The starting design, a 91-residue helical minibinder, sat against the copper chaperone NosL from Pseudomonadota through its first and third helices. All structures and changes in binding described here were computed, not measured.

Target sequence: MRRALVAAALLSAFLLANCKKEQDAPPPAPYALTSEAIGRYCGMNVLEHPGPKGQIILDAQVPEPIWFSSARDALAFTMLPEEPKDIAAIYVSDMSKAPSWEKPGENNWIDARKAFYVIGSSLRGGMGAEEAVPFSTEEGARQFSTENGGRVVSFGQVPQDYVLGAGGVEPTTTSPIDAEEKVEGRDHG

Starting design: DEEKEIEKEWQRYFYIFRIRLAYYGEDDPELKELLRKVVKLAVKTNSNRIKKMTYKYLKKKLKKLEEEGKENSEVVKDYKEYIEYLKKKIK

Structure prediction before any mutation:
Amino acid sequence: MRRALVAAALLSAFLLANCKKEQDAPPPAPYALTSEAIGRYCGMNVLEHPGPKGQIILDAQVPEPIWFSSARDALAFTMLPEEPKDIAAIYVSDMSKAPSWEKPGENNWIDARKAFYVIGSSLRGGMGAEEAVPFSTEEGARQFSTENGGRVVSFGQVPQDYVLGAGGVEPTTTSPIDAEEKVEGRDHG
Amino acid sequence: DEEKEIEKEWQRYFYIFRIRLAYYGEDDPELKELLRKVVKLAVKTNSNRIKKMTYKYLKKKLKKLEEEGKENSEVVKDYKEYIEYLKKKIK
């Protein structure tokens, strides 16, 4: 009875060693920020705005990134259901290395998924919005938070409603133009 | 803090407007109401910065539509009206 030897235990030899067959290609390197970069959501030159910038590379075979005038806009891309979810890389400016709030650096990129962010600080970035200010280290983020307010979160902890905005009161249907501003055309009759 | 809430609402509707424009184009039936909400909220912020950013965005979009030969579209009339309205409110 039994002890027909168990090679079955050896069959549980790890299939984990085979994960290499499905591995991802290394992410494409970030592009240097150029004076021609137009932001995806602002439609303007990204250099017209202060604060950190973003870039998304959808496909390594496409030679241009999608530019963002803010880190917040780059994060919004990852959260909006209308945008593609399969991206090759996402980079944001490392504000611990930026010369100033107005000058984030042309080649100053970190992987957005590994960055620490300060949310709720007093500084405003592109499109006049609050930022998710990115840092390569938690210590750099905490120092920024001490000086400017806000709290430090990781990439996965950035709240969606902080980035995309929140529903306030449902607006009325009254046109802002039709209200009471029709002075110029009608009174001259 | 009501001014901050208005700015967040402007940001949300402005993202929604821009995304729908990018994916569905100028003829998307939801754009007319979304644009109205974005402009109304921009004025309510009491921020010349936000009003100017909205104004500059609409001017750039209008210019692009005119370059594409679409100056007779319904949305061009709305852009022209809102551009003029925002310009009055920036001062």
């Amino acid at each position: 009875m039994r002890r027909a030897l168990v090679a079955a235990a050896l069959l549980s030899a790890f299939l984990l060693a085979n994960c290499k067959k499905e591995q991802d290609a290394p992410p494409p390197a970030p592009y240097a920020l150029t004076s021609e970069a137009i932001g995806r959501y602002c439609g303007m030159n990204v250099l017209e705005h202060p604060g950190p910038k973003g870039q998304i590379i959808l496909d390594a075979q496409v030679p241009e990134p999608i530019w963002f005038s803010s880190a917040r806009d780059a994060l919004a891309f990852t959260m909006l259901p209308e945008e593609p979810k399969d991206i090759a890389a996402i980079y944001v400016s490392d504000m611990s290395k930026a010369p100033s709030w107005e000058k984030p650096g042309e080649n100053n990129w970190i992987d957005a998924r590994k960055a620490f962010y300060v949310i709720g600080s007093s500084l405003r970035g592109g499109m006049g919005a609050e930022e998710a200010v990115p840092f390569s280290t938690e210590e750099g983020a905490r120092q920024f938070s001490t000086e400017n307010g806000g709290r430090v979160v990781s990439f996965g902890q950035v709240p969606q409603d902080y980035v995309l905005g929140a529903g306030g009161v449902e607006p009325t249907t009254t046109s802002p133009i039709d209200a009471e501003e029709k002075v110029e055309g009608r009174d001259h009759g | 803090d009501e001014e901050k809430e208005i700015e967040k609402e402007w940001q949300r509707y402005f993202y929604i407007f821009r995304i729908r424009l990018a994916y569905y184009g100028e003829d998307d039936p939801e754009l007319k109401e979304l644009l109205r909400k974005v402009v109304k909220l921009a004025v309510k912020t009491n921020s010349n910065r936000i009003k100017k950013m909205t104004y500059k965005y609409l001017k750039k979009k209008l210019k692009k539509l005119e370059e594409e030969g679409k100056e007779n579209s319904e949305v061009v009339k709305d852009y022209k009206e809102y551009i003029e309205y925002l310009k009055k409110k920036i001062k």

On binder helix 1, Tyr15 and Ile19 covered a patch including target Tyr41, Ala76, Leu80 and Leu164, while Tyr23 reached the target's acidic Glu82 and Glu83. Helix 3 lay along target Cys42, Met44, Met127 and Gly128.

Round 1 changed binder Lys40, on helix 2 and without steady target contact, to Val. The modeled complex suggested essentially unchanged binding, so the starting design remained the running best. Val40 grazed target Glu181, and contacts gained and lost as the binder shifted may have offset each other.

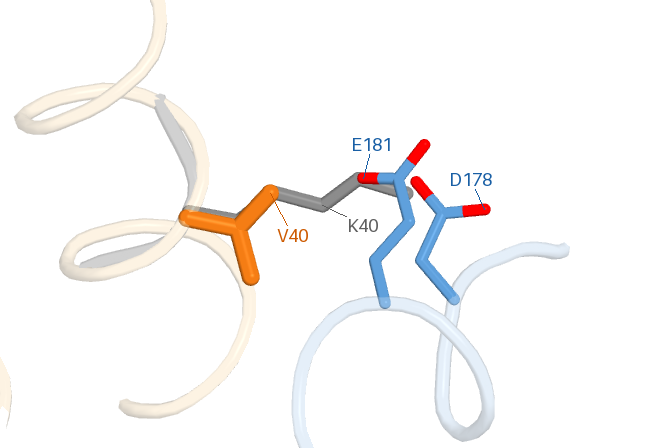
Lys40 to Val near target Asp178 and Glu181, with the old side chain gray, the new one orange and target residues blue. Throughout, dashed lines are the polar contacts of just the one model drawn; the text goes by what most predictions agree on, which may be fewer bonds.

Round 2 changed binder Met53, which rested on target Met127 and Gly128, to Val, plus the noncontacting helix 4 residues Tyr85 to Met and Lys89 to Tyr. The set was predicted to be roughly neutral and was not kept. Val53 retained both partners, suggesting that a smaller side chain could serve there.

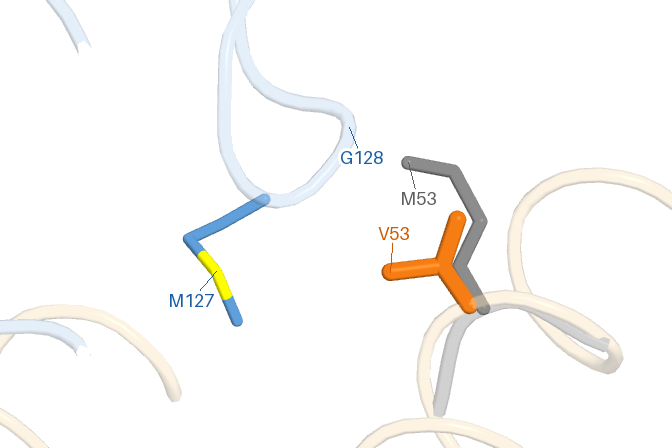
Met53 to Val, with target Met127 and Gly128.

Round 3 changed binder Arg12 to Thr, Lys40 to Arg and Lys88 to Leu. Only Arg12 had steady partners, target Gly165 and Ala166. The computed effect on binding was unfavorable. The variant could not be placed reliably, and no single change could be blamed.

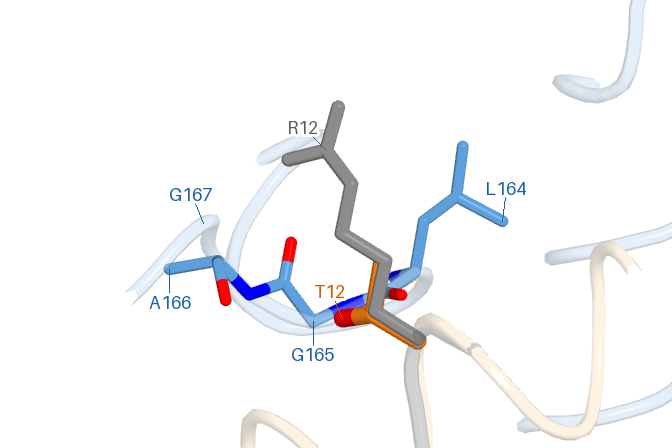
Arg12 to Thr, with target Leu164 through Gly167.

Round 4 changed binder Arg18, which lay against target Tyr41 and hydrogen-bonded to its backbone, to Leu. In the model, this appeared to weaken binding. No dependable complex emerged, plausibly because a leucine side chain cannot donate that hydrogen bond.

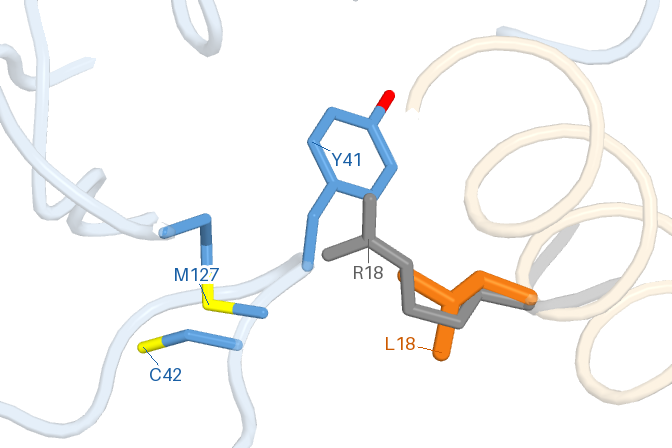
Arg18 to Leu, with target Tyr41, Cys42 and Met127.

Round 5 changed binder Tyr85, which had no regular target partner, to Leu. Relative to the running best, predicted affinity was lowered. The binder's position became uncertain, which the contacts did not explain.

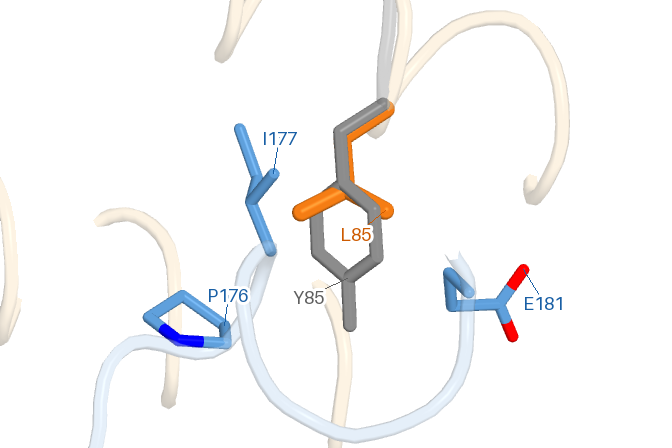
Tyr85 to Leu, with target Pro176, Ile177 and Glu181.

Round 6 changed binder Phe14, a helix 1 residue resting on target Met127, to Glu. Modeling suggested looser binding. No clear placement emerged, and a carboxylate was probably a poor partner for the nonpolar methionine.

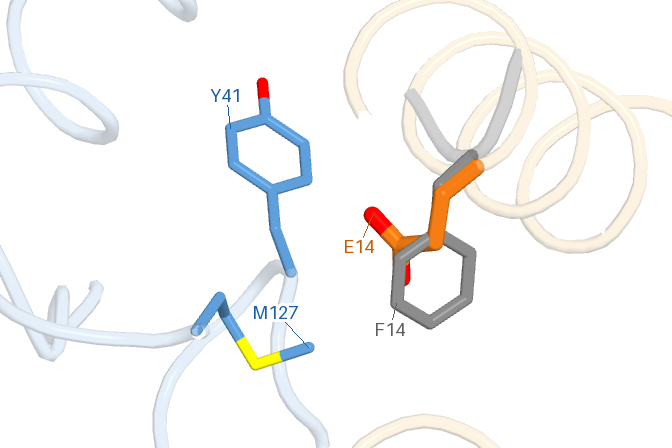
Phe14 to Glu, with target Tyr41 and Met127.

Round 7 changed binder Glu7, on helix 1 without lasting target contact, to Thr. The prediction was a poorer binder. Its placement was unresolved, with no lost contact at this position to account for it.

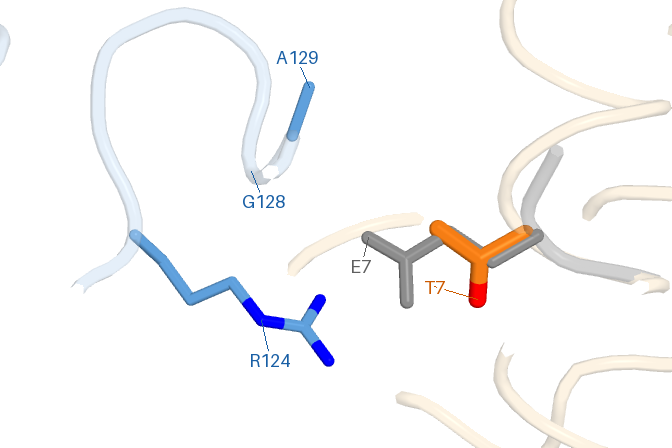
Glu7 to Thr, with target Arg124, Gly128 and Ala129.

Round 8 changed binder Glu7 to Lys, Arg36 to Ser and Met53 to Phe. Only Met53 had consistently touched the target, at Met127 and Gly128. The predicted effect was unfavorable for binding. Without a reliable complex, crowding by the ring could not be separated from the altered charges.

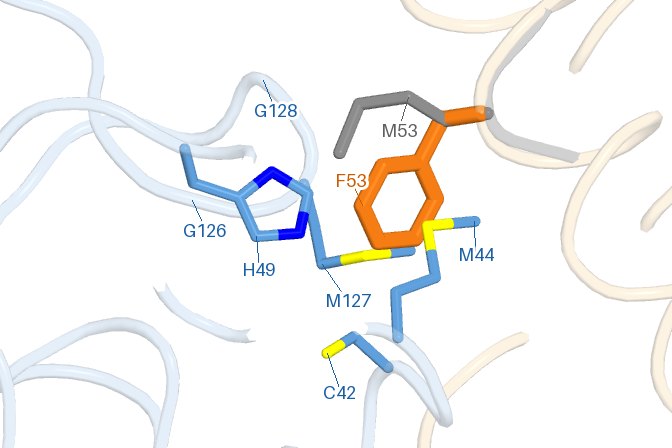
Met53 to Phe, with target Cys42, Met44, Met127 and Gly128.

Round 9 changed the noncontacting binder Lys40 to Met. In the model, this left the design worse at binding. It had no settled placement, and the contacts did not reveal why Val had been tolerated and Met was not.

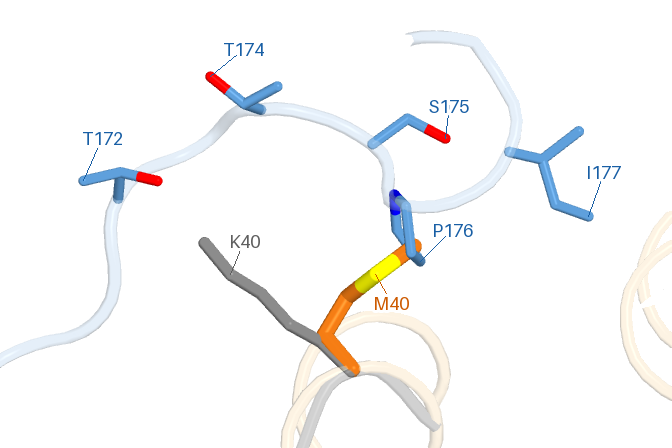
Lys40 to Met, with target Thr174 through Ile177.

Round 10 changed binder Ile19 to Asn, Tyr23 to His and Lys40 to Val. Ile19 had touched target Tyr41, Leu80 and Glu82, and Tyr23 had hydrogen-bonded to target Glu82 and Glu83. Predicted affinity fell sharply. No trustworthy complex resulted; a polar Asn on a largely nonpolar patch was a plausible cause, but was not tested alone.

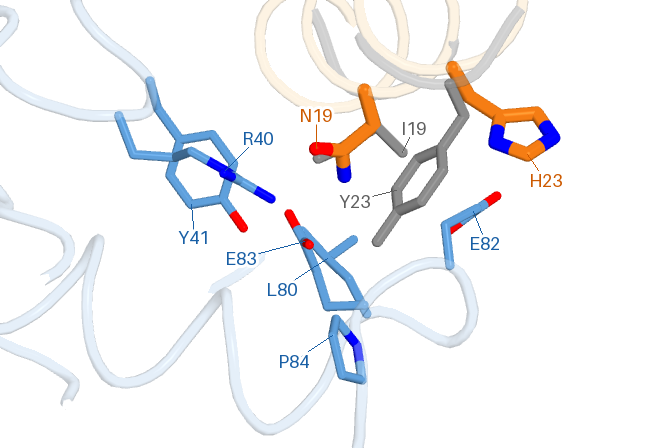
Tyr23 to His and Ile19 to Asn, with target Tyr41, Leu80, Glu82 and Glu83.

Round 11 changed binder Lys8, on helix 1 and just brushing target Gly165 and Ala166, to Phe. Modeling suggested looser binding than for the running best, still the starting design. Placement was uncertain; perhaps the rigid ring fitted poorly beside this loop.

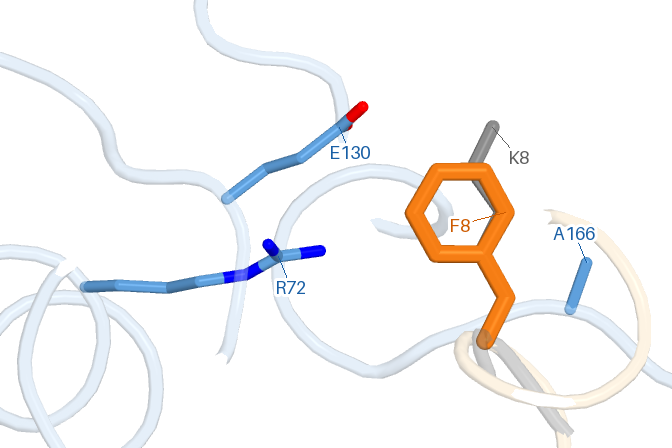
Lys8 to Phe, with target Arg72, Glu130 and Ala166.

Round 12 changed binder Tyr23, hydrogen-bonded to target Glu83 and the Glu82 backbone, to Arg. This was predicted to be a better binder and became the running best. Arg23 kept the backbone bond and formed a salt bridge with Glu83, while a shift brought binder Tyr15 against target Leu80. Positive charge probably suited this acidic loop.

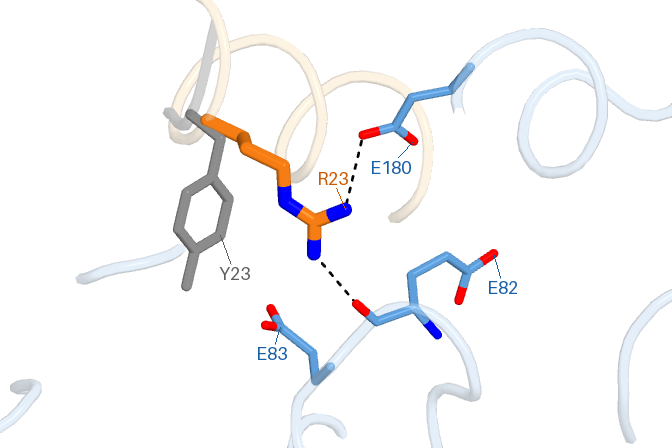
Tyr23 to Arg, with target Glu82, Glu83 and Glu180.

Round 13 changed binder Met53, now against target Ala129, to Asn. The computed effect on binding was strongly unfavorable. The variant had no reliable placement, suggesting that this particular design depended on nonpolar packing there.

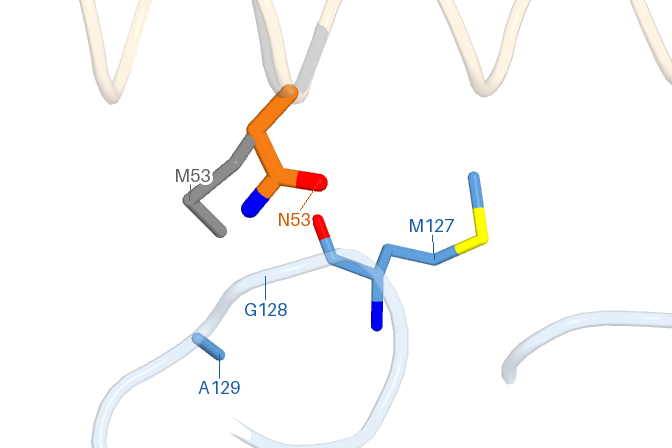
Met53 to Asn, with target Met127, Gly128 and Ala129.

Round 14 changed binder Ile19, which touched target Tyr41, Leu80, Glu82 and Glu83, to Val. In the model, this left the design far better at binding, and it became the running best. Val19 kept the same partners, while binder Gln11, Arg12 and Arg49 gained packing against target Gly165, Ala166 and Arg124, respectively. Removing one carbon may have let the binder settle more snugly.

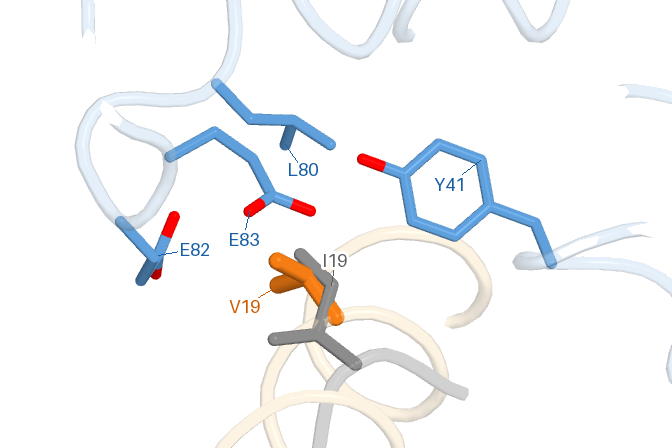
Ile19 to Val, with target Tyr41, Leu80, Glu82 and Glu83.

Round 15 changed binder Arg23 to His and, on helix 3, Tyr57 to Asn and Lys64 to Phe. Arg23 had engaged target Glu82 and Glu83, Tyr57 had covered target Cys42 and Met127, and Lys64 had grazed target Ile38. Relative to the running best, predicted affinity was greatly lowered. His23 hydrogen-bonded to target Arg40 and Glu83, Asn57 retained only Met127, and Phe64 met target Gly43 and Met44. Losing the Glu83 salt bridge, another from binder Lys60 to target Glu48, and the Cys42 packing probably outweighed the gains.

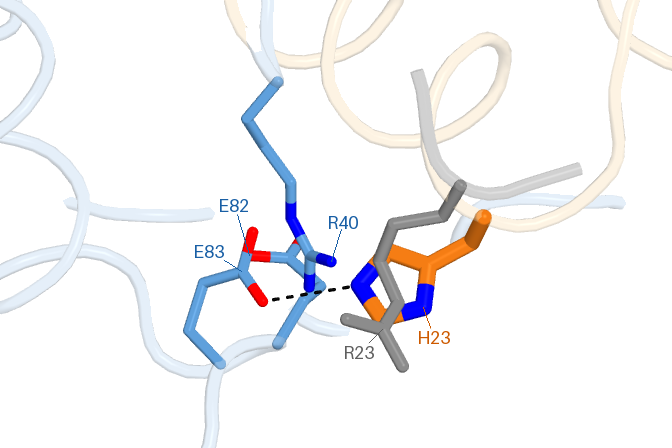
Arg23 to His, with target Arg40, Glu82 and Glu83.

Round 16 changed binder Tyr15 to Phe, Met53 to Asn and Lys60 to His. Tyr15 had covered the nonpolar patch and hydrogen-bonded to target Asp73, Met53 had touched target Gly128 and Ala129, and Lys60 had engaged target Met44 and Glu48. The modeled complex suggested tighter binding, and all three changes were kept. Phe15 lost target Asp73 and Leu80 but reached Val169. Asn53 and His60 hydrogen-bonded to the backbones of target Gly128 and Gly43, respectively, and binder Glu7 gained a salt bridge with target Arg124. No change could be credited alone, and the contrast with round 13 implied that the effect of Asn53 depended on its surroundings.

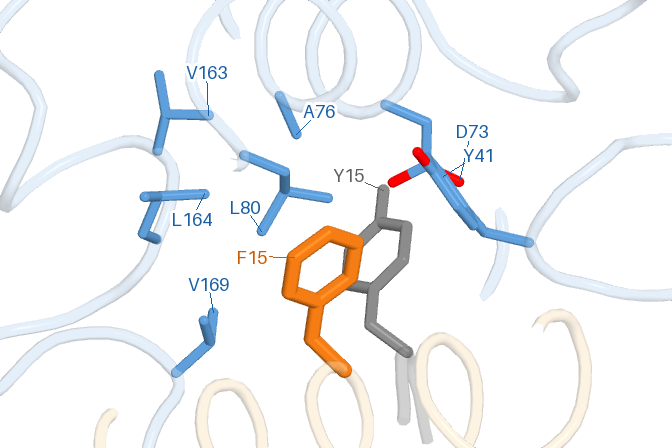
Tyr15 to Phe, with target Tyr41, Asp73, Ala76, Leu164 and Val169.

The best design overall carried Phe15, Val19, Arg23, Asn53 and His60. Its interface was modeled with confidence, and it was predicted to bind far better than the start.

Final design: DEEKEIEKEWQRYFFIFRVRLARYGEDDPELKELLRKVVKLAVKTNSNRIKKNTYKYLKHKLKKLEEEGKENSEVVKDYKEYIEYLKKKIK

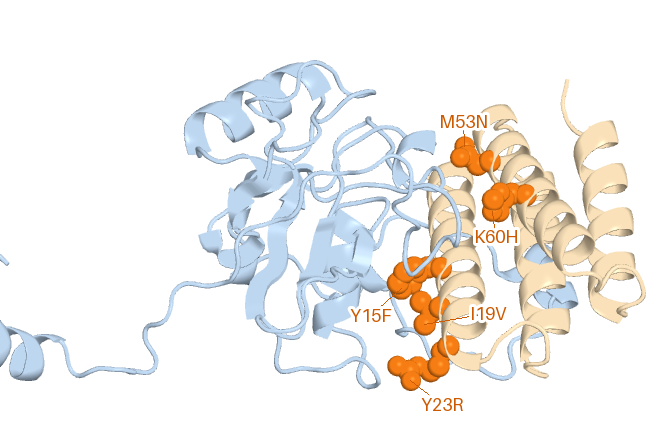
The final complex, with the target pale blue, the binder pale orange and side chains differing from the start as orange spheres.

For this target, the predictions favored an interface carried mainly by binder helix 1: aromatics at 14 and 15 against target Met127 and the Tyr41 patch, a compact nonpolar residue at 19, and arginines at 18 and 23 pairing with target Asp73 and Glu82/Glu83. On helix 3, they favored tyrosine at 57 and side chains at 53 and 60 that hydrogen-bond to the target backbone, although that support came only from combined changes. They disfavored Glu at 14, Leu at 18, Phe at 8, Asn introduced alone at 53, and the combinations placing Asn at 19 or 57 alongside His at 23. They also cautioned against assuming that positions without steady contacts, such as 40, 85 and initially 7, could be changed freely.